# Substitutions in a helical minibinder against an SMI1/KNR4 family protein

The target was an SMI1/KNR4 family protein from Streptomyces niveus. Its site combined loops rich in glycine and acidic residues with a largely helical patch of aromatic and aliphatic side chains.

Target sequence: MEDAVWREIIAPWAEALDLGEPASESDVQAAEDRIGPFPQSLRELLMEFDGASDEYGTDIIWPAERIANDNVYFRTDESFSTLYTSFDSLLFFGDNGGGDQFAFTDSDTVVVWDHETDDRNRVTTSLRDYLVNCLESQGGDWHRE

Starting binder, 63 residues: ERRRRRRRRRLRKLRERLRRLEKYLRIIEEYVRRGDYPRAAIIFEILMRELRKVEELIEELAR

A model of the two together, with the target as the first chain:
């Protein structure tokens, strides 16, 4: 399996998902110019569909422009910087429909940020595992056990 | 048929976005109860962005 893998992964759930139109390479580049390079897996996903939300109110993957906007906001807002350790090493890209925000910490590791404790806990080692967990849980808090 | 299916999907999405708002309001209420007003304000700013999405969906349905 050597091409367009992300649409195949989500296919069992696709009828219930709200998917963005594929992002162009320039759309992704514009976001990266603002906040730094995306993991290659995220770039490829966004170029298949620019964001994915489910019927349970989970914004599983934000569109590229939202990723840029929200990461700039989290990194630069004075209220956030007063309360929380720097977000410069995180790339936020999704949320569970409530207070939990998901981010990359390096190439492929996904953490969840807890707004109450400022904890950054690893939840998966890949975007693929994150996506499958979100879809299989159908709006559940799979990352909290 | 196609229009009705799209409208039903938008209504379902709106209901789910309203649930997100309810969740954020509960978080704000808890922070206010604890006296953690800075964190309540953070969550309120996130709530305001969610409200914009709800507004957009309502406007689409009203057309």
């Amino acid at each position: 399996m050597e091409d367009a893998v992300w649409r195949e992964i989500i296919a069992p759930w696709a009828e219930a998902l709200d998917l963005g139109e594929p992002a162009s390479e320039s759309d992704v580049q514009a976001a990266e110019d603002r906040i730094g390079p995306f993991p290659q897996s995220l770039r490829e996903l966004l170029m298949e569909f620019d964001g994915a939300s489910d019927e349970y109110g989970t914004d599983i993957i934000w569109p590229a422009e939202r990723i840029a906007n929200d990461n700039v906001y989290f990194r630069t807002d004075e209220s956030f910087s007063t309360l929380y350790t720097s977000f410069d090493s995180l790339l936020f890209f999704g949320d569970n429909g409530g207070g939990d925000q998901f981010a990359f910490t390096d190439s492929d590791t996904v953490v969840v940020w807890d707004h109450e404790t400022d904890d950054r806990n690893r939840v998966t080692t890949s975007l693929r595992d994150y996506l499958v967990n979100c879809l299989e849980s159908q709006g559940g808090d799979w990352h909290r056990e | 048929e196609r229009r009705r299916r799209r409208r039903r999907r938008r209504l379902r999405k709106l209901r789910e976005r309203l649930r997100r708002l309810e969740k954020y309001l509960r978080i704000i209420e808890e922070y206010v109860r604890r006296g953690d007003y800075p964190r309540a304000a953070i969550i309120f700013e996130i709530l305001m962005r969610e409200l914009r999405k709800v507004e957009e969906l309502i406007e689409e349905l009203a057309r």

In the starting model, the binder's first helix ran along the target's loops, reaching Asp18, Asp59, Gly98 and His115. Its second helix lay against target Tyr73, Phe80 and Leu83. All structures and effects on binding described here were computed, and none was tested experimentally.

## Round 1: Lys23→Gln

Lys23→Gln was computed to be unfavorable relative to the starting design. The lysine, in the first helix, only grazed target Gly97 and Gly98, whereas glutamine rested against Gly98. That closer contact did not explain the decline, though losing a positive charge near an acidic surface may have contributed.

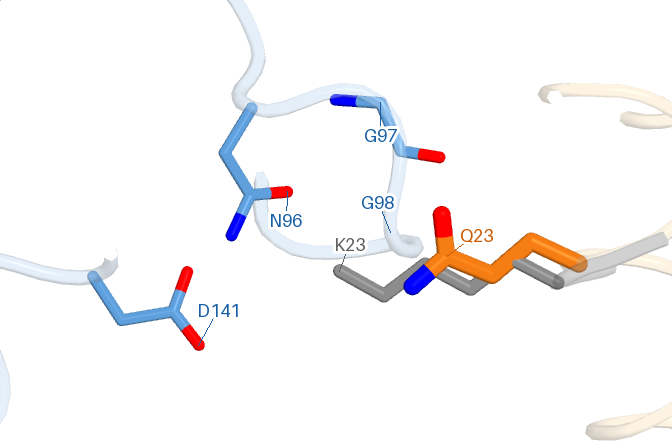
Lys23→Gln, with the old side chain in gray, the new one in orange, and target Asn96, Gly97, Gly98 and Asp141 in blue. Only one of the repeated predictions is pictured each time, with dashes for its possible hydrogen bonds; the text counts only contacts that most of the models share.

## Round 2: Tyr24→His + Arg49→Asn

Together, Tyr24→His + Arg49→Asn were computed to be strongly unfavorable. Binder Tyr24 had covered target Gly98, while Arg49, on the second helix, had formed a salt bridge with target Asp70 and leaned on Tyr73. The variant could not be placed reliably on the target. A short, neutral asparagine cannot keep that salt bridge, but the effects of the two substitutions were not separated.

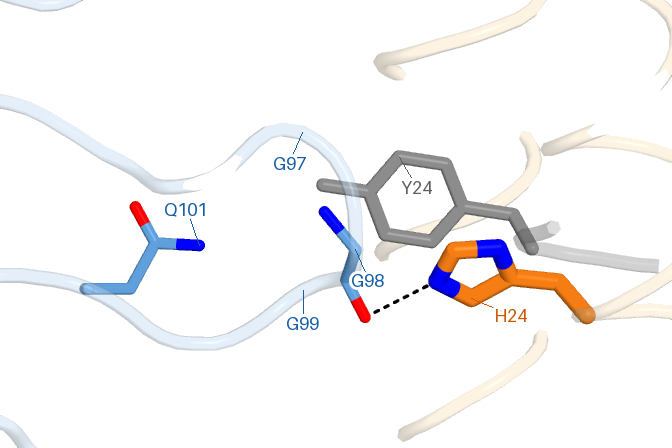
Tyr24→His beside target Gly97, Gly98, Gly99 and Gln101.

## Round 3: Ile27→Leu + Pro38→Ile

The computed effect of Ile27→Leu + Pro38→Ile was strongly unfavorable. Binder Ile27 had touched target His115, and Pro38, near the start of the second helix, had met target Leu83. No dependable binding arrangement emerged for the variant. Both replacements were nonpolar, suggesting a problem of shape or helix geometry at one or both positions.

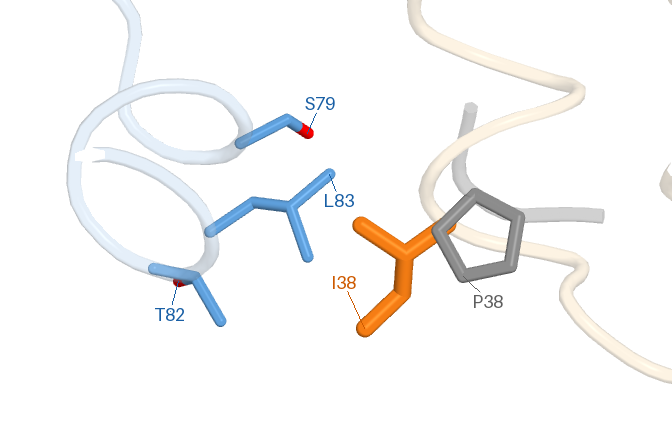
Pro38→Ile near target Ser79, Thr82 and Leu83.

## Round 4: Ile27→Ser

Ile27→Ser was computed to be unfavorable by a wide margin. The isoleucine had sat against target His115, and with serine the binder's placement became uncertain. A small polar residue probably could not supply the same packing, and serine also favors helices less.

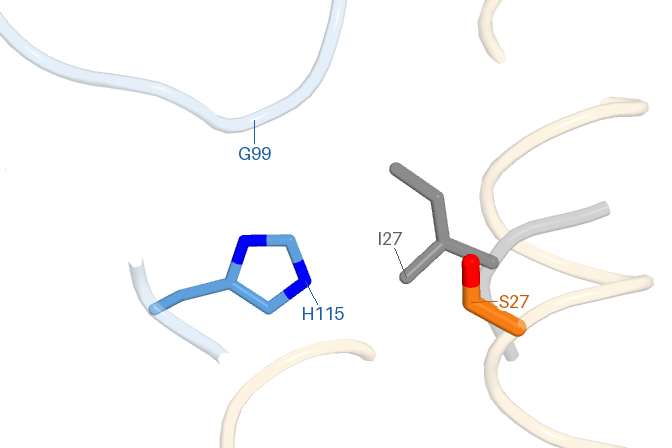
Ile27→Ser with target Gly99 and His115.

## Round 5: Glu45→Ile

Glu45→Ile was computed to be neutral, leaving the starting design as the running best. On the second helix, isoleucine kept the glutamate's contact with target Tyr73 and also reached Phe80. Elsewhere, binder Lys13 settled against target Asp18. The added contact brought no clear predicted benefit.

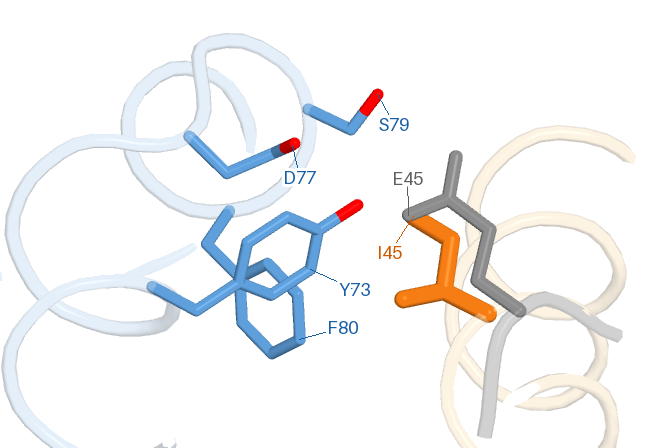
Glu45→Ile among target Tyr73, Asp77, Ser79 and Phe80.

## Round 6: Glu16→Gln

Glu16→Gln was computed to be favorable and was carried forward. The glutamate, in the first helix, had lain against target Glu55 and Tyr56. Glutamine stayed beside Glu55 and formed a hydrogen bond to the backbone of target Asp54. The amide probably helped by removing a negative charge from an acidic neighborhood while supplying a hydrogen bond donor of similar size.

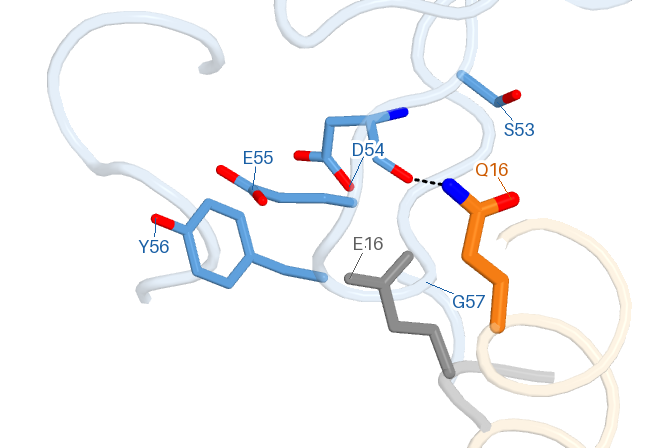
Glu16→Gln along target Ser53, Asp54, Glu55, Tyr56 and Gly57.

## Round 7: Arg17→Lys + Tyr31→Gln

Against the new running best, Arg17→Lys + Tyr31→Gln were computed to be strongly unfavorable. Binder Arg17 had paired with target Asp59, close to the like charge of Arg66. Binder Tyr31 had hydrogen-bonded to target His115 and rested on both His115 and Glu116. The variant yielded no trustworthy model of the complex. Lysine kept the charge but lacked arginine's broad guanidinium group, and glutamine lacked the aromatic ring, so either loss could have been responsible.

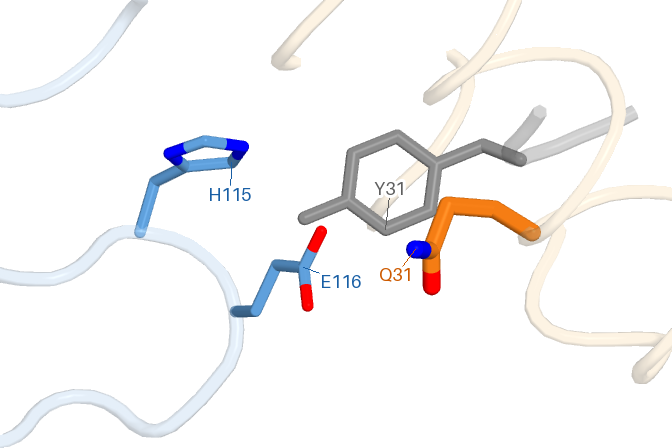
Tyr31→Gln next to target His115 and Glu116.

## Round 8: Arg39→Gln

Arg39→Gln was computed to be highly unfavorable. The arginine, early in the second helix, had only brushed target Leu83, Tyr84, His115 and Glu116. Glutamine contacted His115 and hydrogen-bonded to its backbone, but the binder shifted. Its Lys13 lost the salt bridge to target Asp18, and its Arg20 left target Gly97. The local gain was apparently outweighed by these distant losses, or by the loss of positive charge.

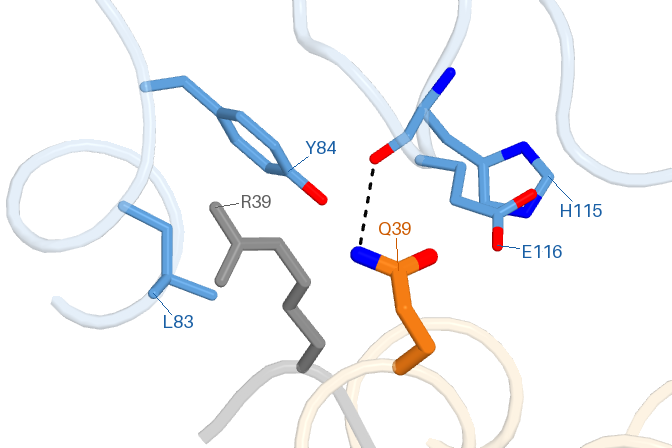
Arg39→Gln with target Leu83, Tyr84, His115 and Glu116.

## Round 9: Lys23→Gln

Repeated in the binder carrying Gln16, Lys23→Gln was computed to be strongly unfavorable. Here the lysine had rested against target Gly98, and the glutamine variant had no well-defined position on the target. Both tests were consistent with a preference for positive charge at this position, although no salt bridge was seen.

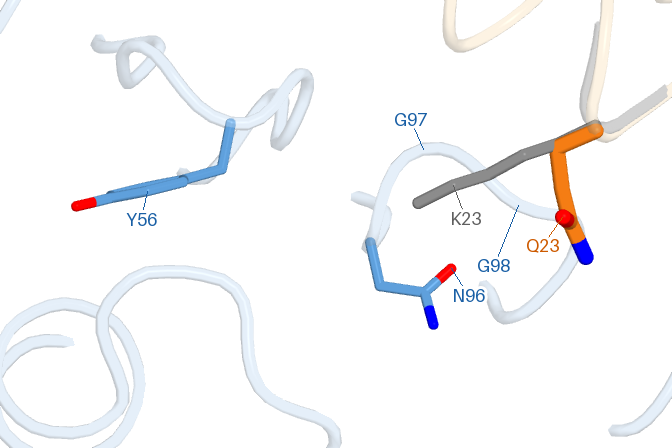
Lys23→Gln, with the variant laid onto the earlier design's pose, near target Tyr56, Asn96, Gly97 and Gly98.

## Round 10: Ile46→Phe

Ile46→Phe was computed to be favorable and joined Gln16 in the running best. From the second helix, isoleucine had touched target Phe80, whereas phenylalanine reached both Phe74 and Phe80. The larger side chain probably filled this aromatic patch better. The gain came despite the loss of salt bridges from binder Arg9 to target Asp18 and from binder Glu50 to target Arg66.

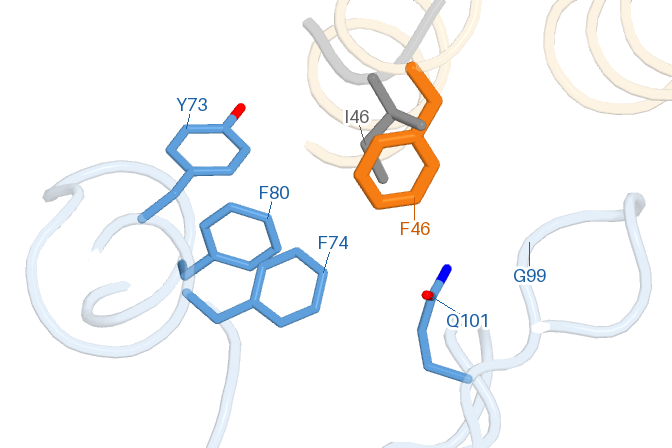
Ile46→Phe among target Tyr73, Phe74, Phe80 and Gln101.

## Round 11: Ile43→Glu

The computed effect of Ile43→Glu was unfavorable. Nonpolar contact between this second-helix residue and target His115 gave way to a hydrogen bond, and the binder moved. Its Arg9 regained the salt bridge to target Asp18, and its Arg12 and Lys13 found new contacts, but its Arg17 lost target Asp59 and its Gln16 left target Glu55. The hydrogen bond may not have repaid the cost of drawing a carboxylate out of water.

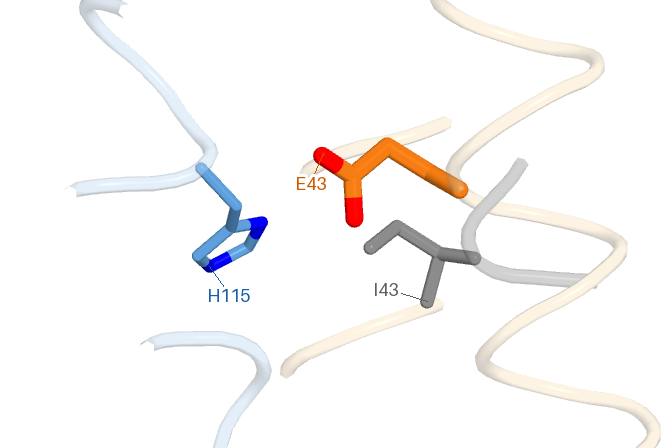
Ile43→Glu beside target His115.

## Round 12: Arg12→Met

Arg12→Met was computed to be neutral and was not retained. The arginine, in the first helix, had no persistent partner on the target, and methionine only skimmed target Ala16 and Asp18. The position appeared too peripheral to matter much.

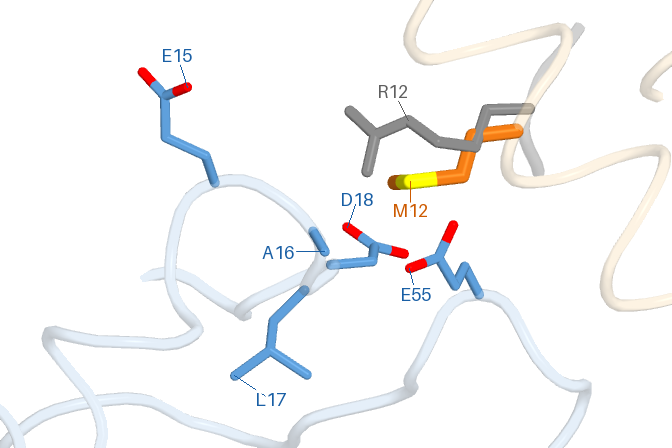
Arg12→Met near target Glu15, Ala16, Asp18 and Glu55.

## Round 13: Phe46→Leu

Phe46→Leu made no appreciable computed difference, so phenylalanine stayed. Leucine kept the contact with target Phe74 but not with Phe80, while binder Arg39 exchanged target Leu83 for a hydrogen bond to the Glu116 backbone. Leucine and phenylalanine both reached Phe74, which isoleucine had not, suggesting that this reach mattered more than aromaticity.

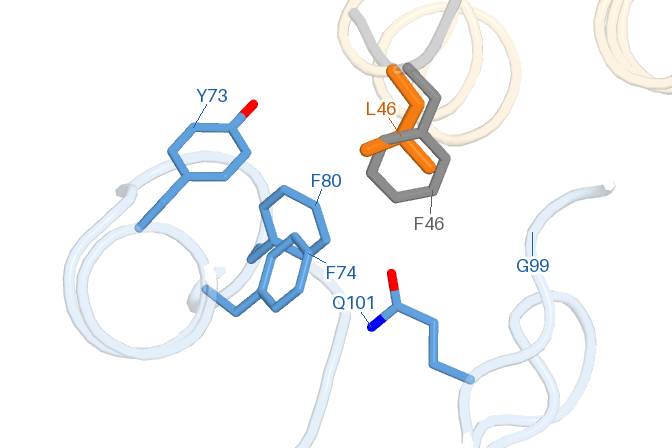
Phe46→Leu among target Tyr73, Phe74, Phe80 and Gln101.

## Round 14: Gln16→His

Gln16→His was computed to be neutral, and glutamine was kept. Histidine preserved the hydrogen bond to the target's Asp54 backbone and added another to Asp59, while its packing moved from Asp54 and Glu55 to Gly57 and Thr58. Binder Arg39 again swapped target Leu83 for the Glu116 backbone. The tie suggested that either non-acidic hydrogen bond donor suited this loop.

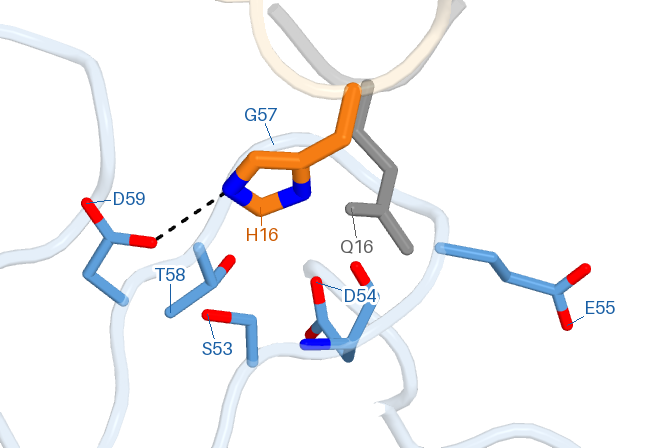
Gln16→His with target Asp54, Glu55, Gly57, Thr58 and Asp59.

## Round 15: Tyr24→Phe + Pro38→Gly

In combination, Tyr24→Phe + Pro38→Gly were computed to be neutral and were not adopted. Phenylalanine covered target Gly98 as tyrosine had, consistent with a flat ring fitting over a residue that has no side chain. Glycine gave up most of the proline's contact with target Leu83. Binder Arg39 also left Leu83, meeting target Tyr84 and hydrogen-bonding to the backbones of His115 and Glu116. Neither the hydroxyl nor the proline seemed essential, although opposing effects could have canceled.

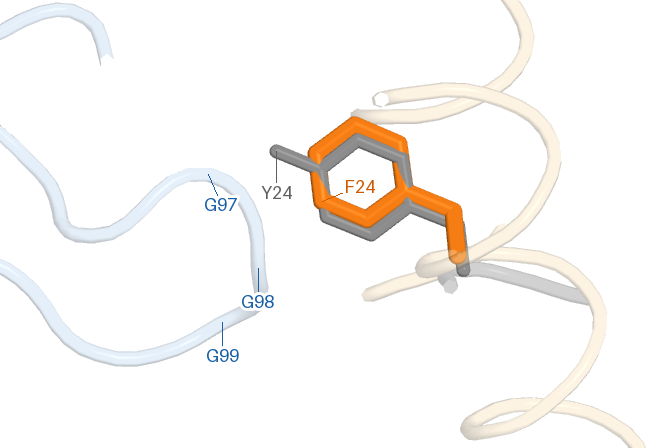
Tyr24→Phe beside target Gly97, Gly98 and Gly99.

## Round 16: Arg20→Glu

Arg20→Glu was computed to be unfavorable. From the first helix, arginine had formed salt bridges with target Asp59 and Asp95, hydrogen-bonded to the Gly57 backbone and lain against Gly57 and Gly97. Glutamate kept only the Gly97 contact. Reversing the charge beside these aspartates probably cost more than was recovered by a new hydrogen bond from binder Tyr24 to the target's Gly99 backbone.

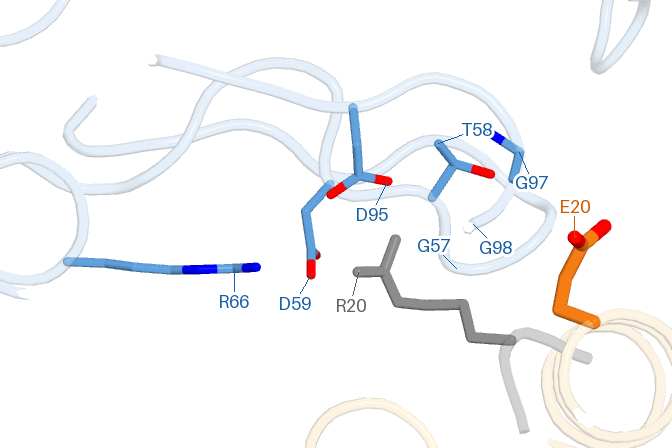
Arg20→Glu among target Gly57, Asp59, Arg66, Asp95 and Gly97.

## Round 17: Glu50→Lys + Lys53→Ile

Glu50→Lys + Lys53→Ile were computed to be favorable, and both entered the running best. On the second helix, Glu50 had sat near the like charge of target Asp59, whereas Lys50 formed salt bridges with Asp59 and Asp95, despite nearby target Arg66. Binder Lys53 had also been close to Arg66, and isoleucine removed that pairing of like charges while making little contact itself.

Binder Arg20 rearranged, giving up its bonds to target Asp59 and Gly57 for hydrogen bonds to the backbones of Tyr56 and Gly139. Better charge matching was a plausible explanation, but neither substitution was tested alone.

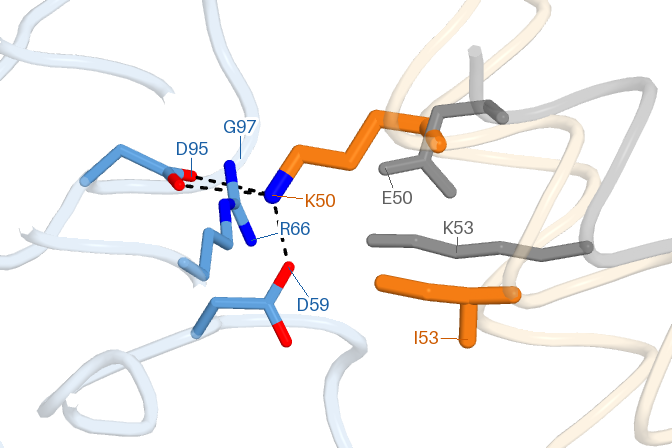
Glu50→Lys + Lys53→Ile with target Asp59, Arg66, Asp95 and Gly97.

## Glu16→Gln + Ile46→Phe + Glu50→Lys + Lys53→Ile

The best design overall carried these four substitutions and was computed to be far more favorable than the start, with a confidently modeled interface.

Final binder sequence: ERRRRRRRRRLRKLRQRLRRLEKYLRIIEEYVRRGDYPRAAIIFEFLMRKLRIVEELIEELAR

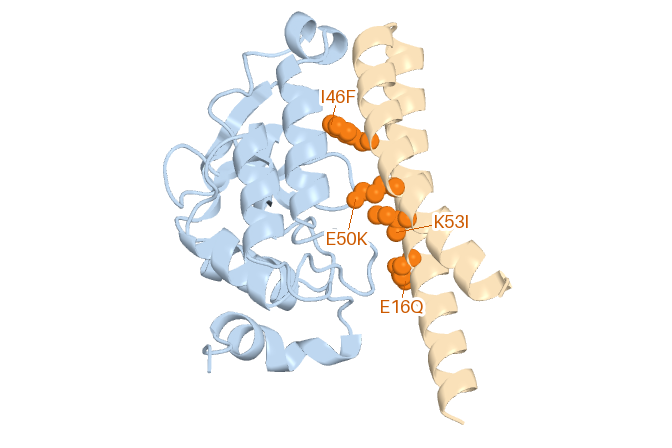
The final complex, with the target in pale blue, the binder in pale orange and the side chains that differ from the start as orange spheres.

Along the target's acidic loops, the predictions favored positive charges and hydrogen bond donors. In the final model, binder Lys13 paired with target Asp18, binder Arg17 with target Asp59, and binder Lys50 with target Asp59 and Asp95, while binder Arg20 bonded to loop backbones. Binder position 16 suited glutamine or histidine.

Elsewhere, the predictions favored nonpolar surface: phenylalanine or leucine at binder position 46 to reach target Phe74, tyrosine or phenylalanine at 24 over target Gly98, and isoleucine at 27 and 43, near target His115. Binder Tyr31, Ile42 and Arg49 also carried the modeled interface, against target His115, Phe80 and Asp70 respectively, though none was varied alone. The changes to avoid, according to the predictions, were glutamate at binder positions 16, 20 or 43, serine at 27, and glutamine in place of the binder's positively charged Lys23 or Arg39.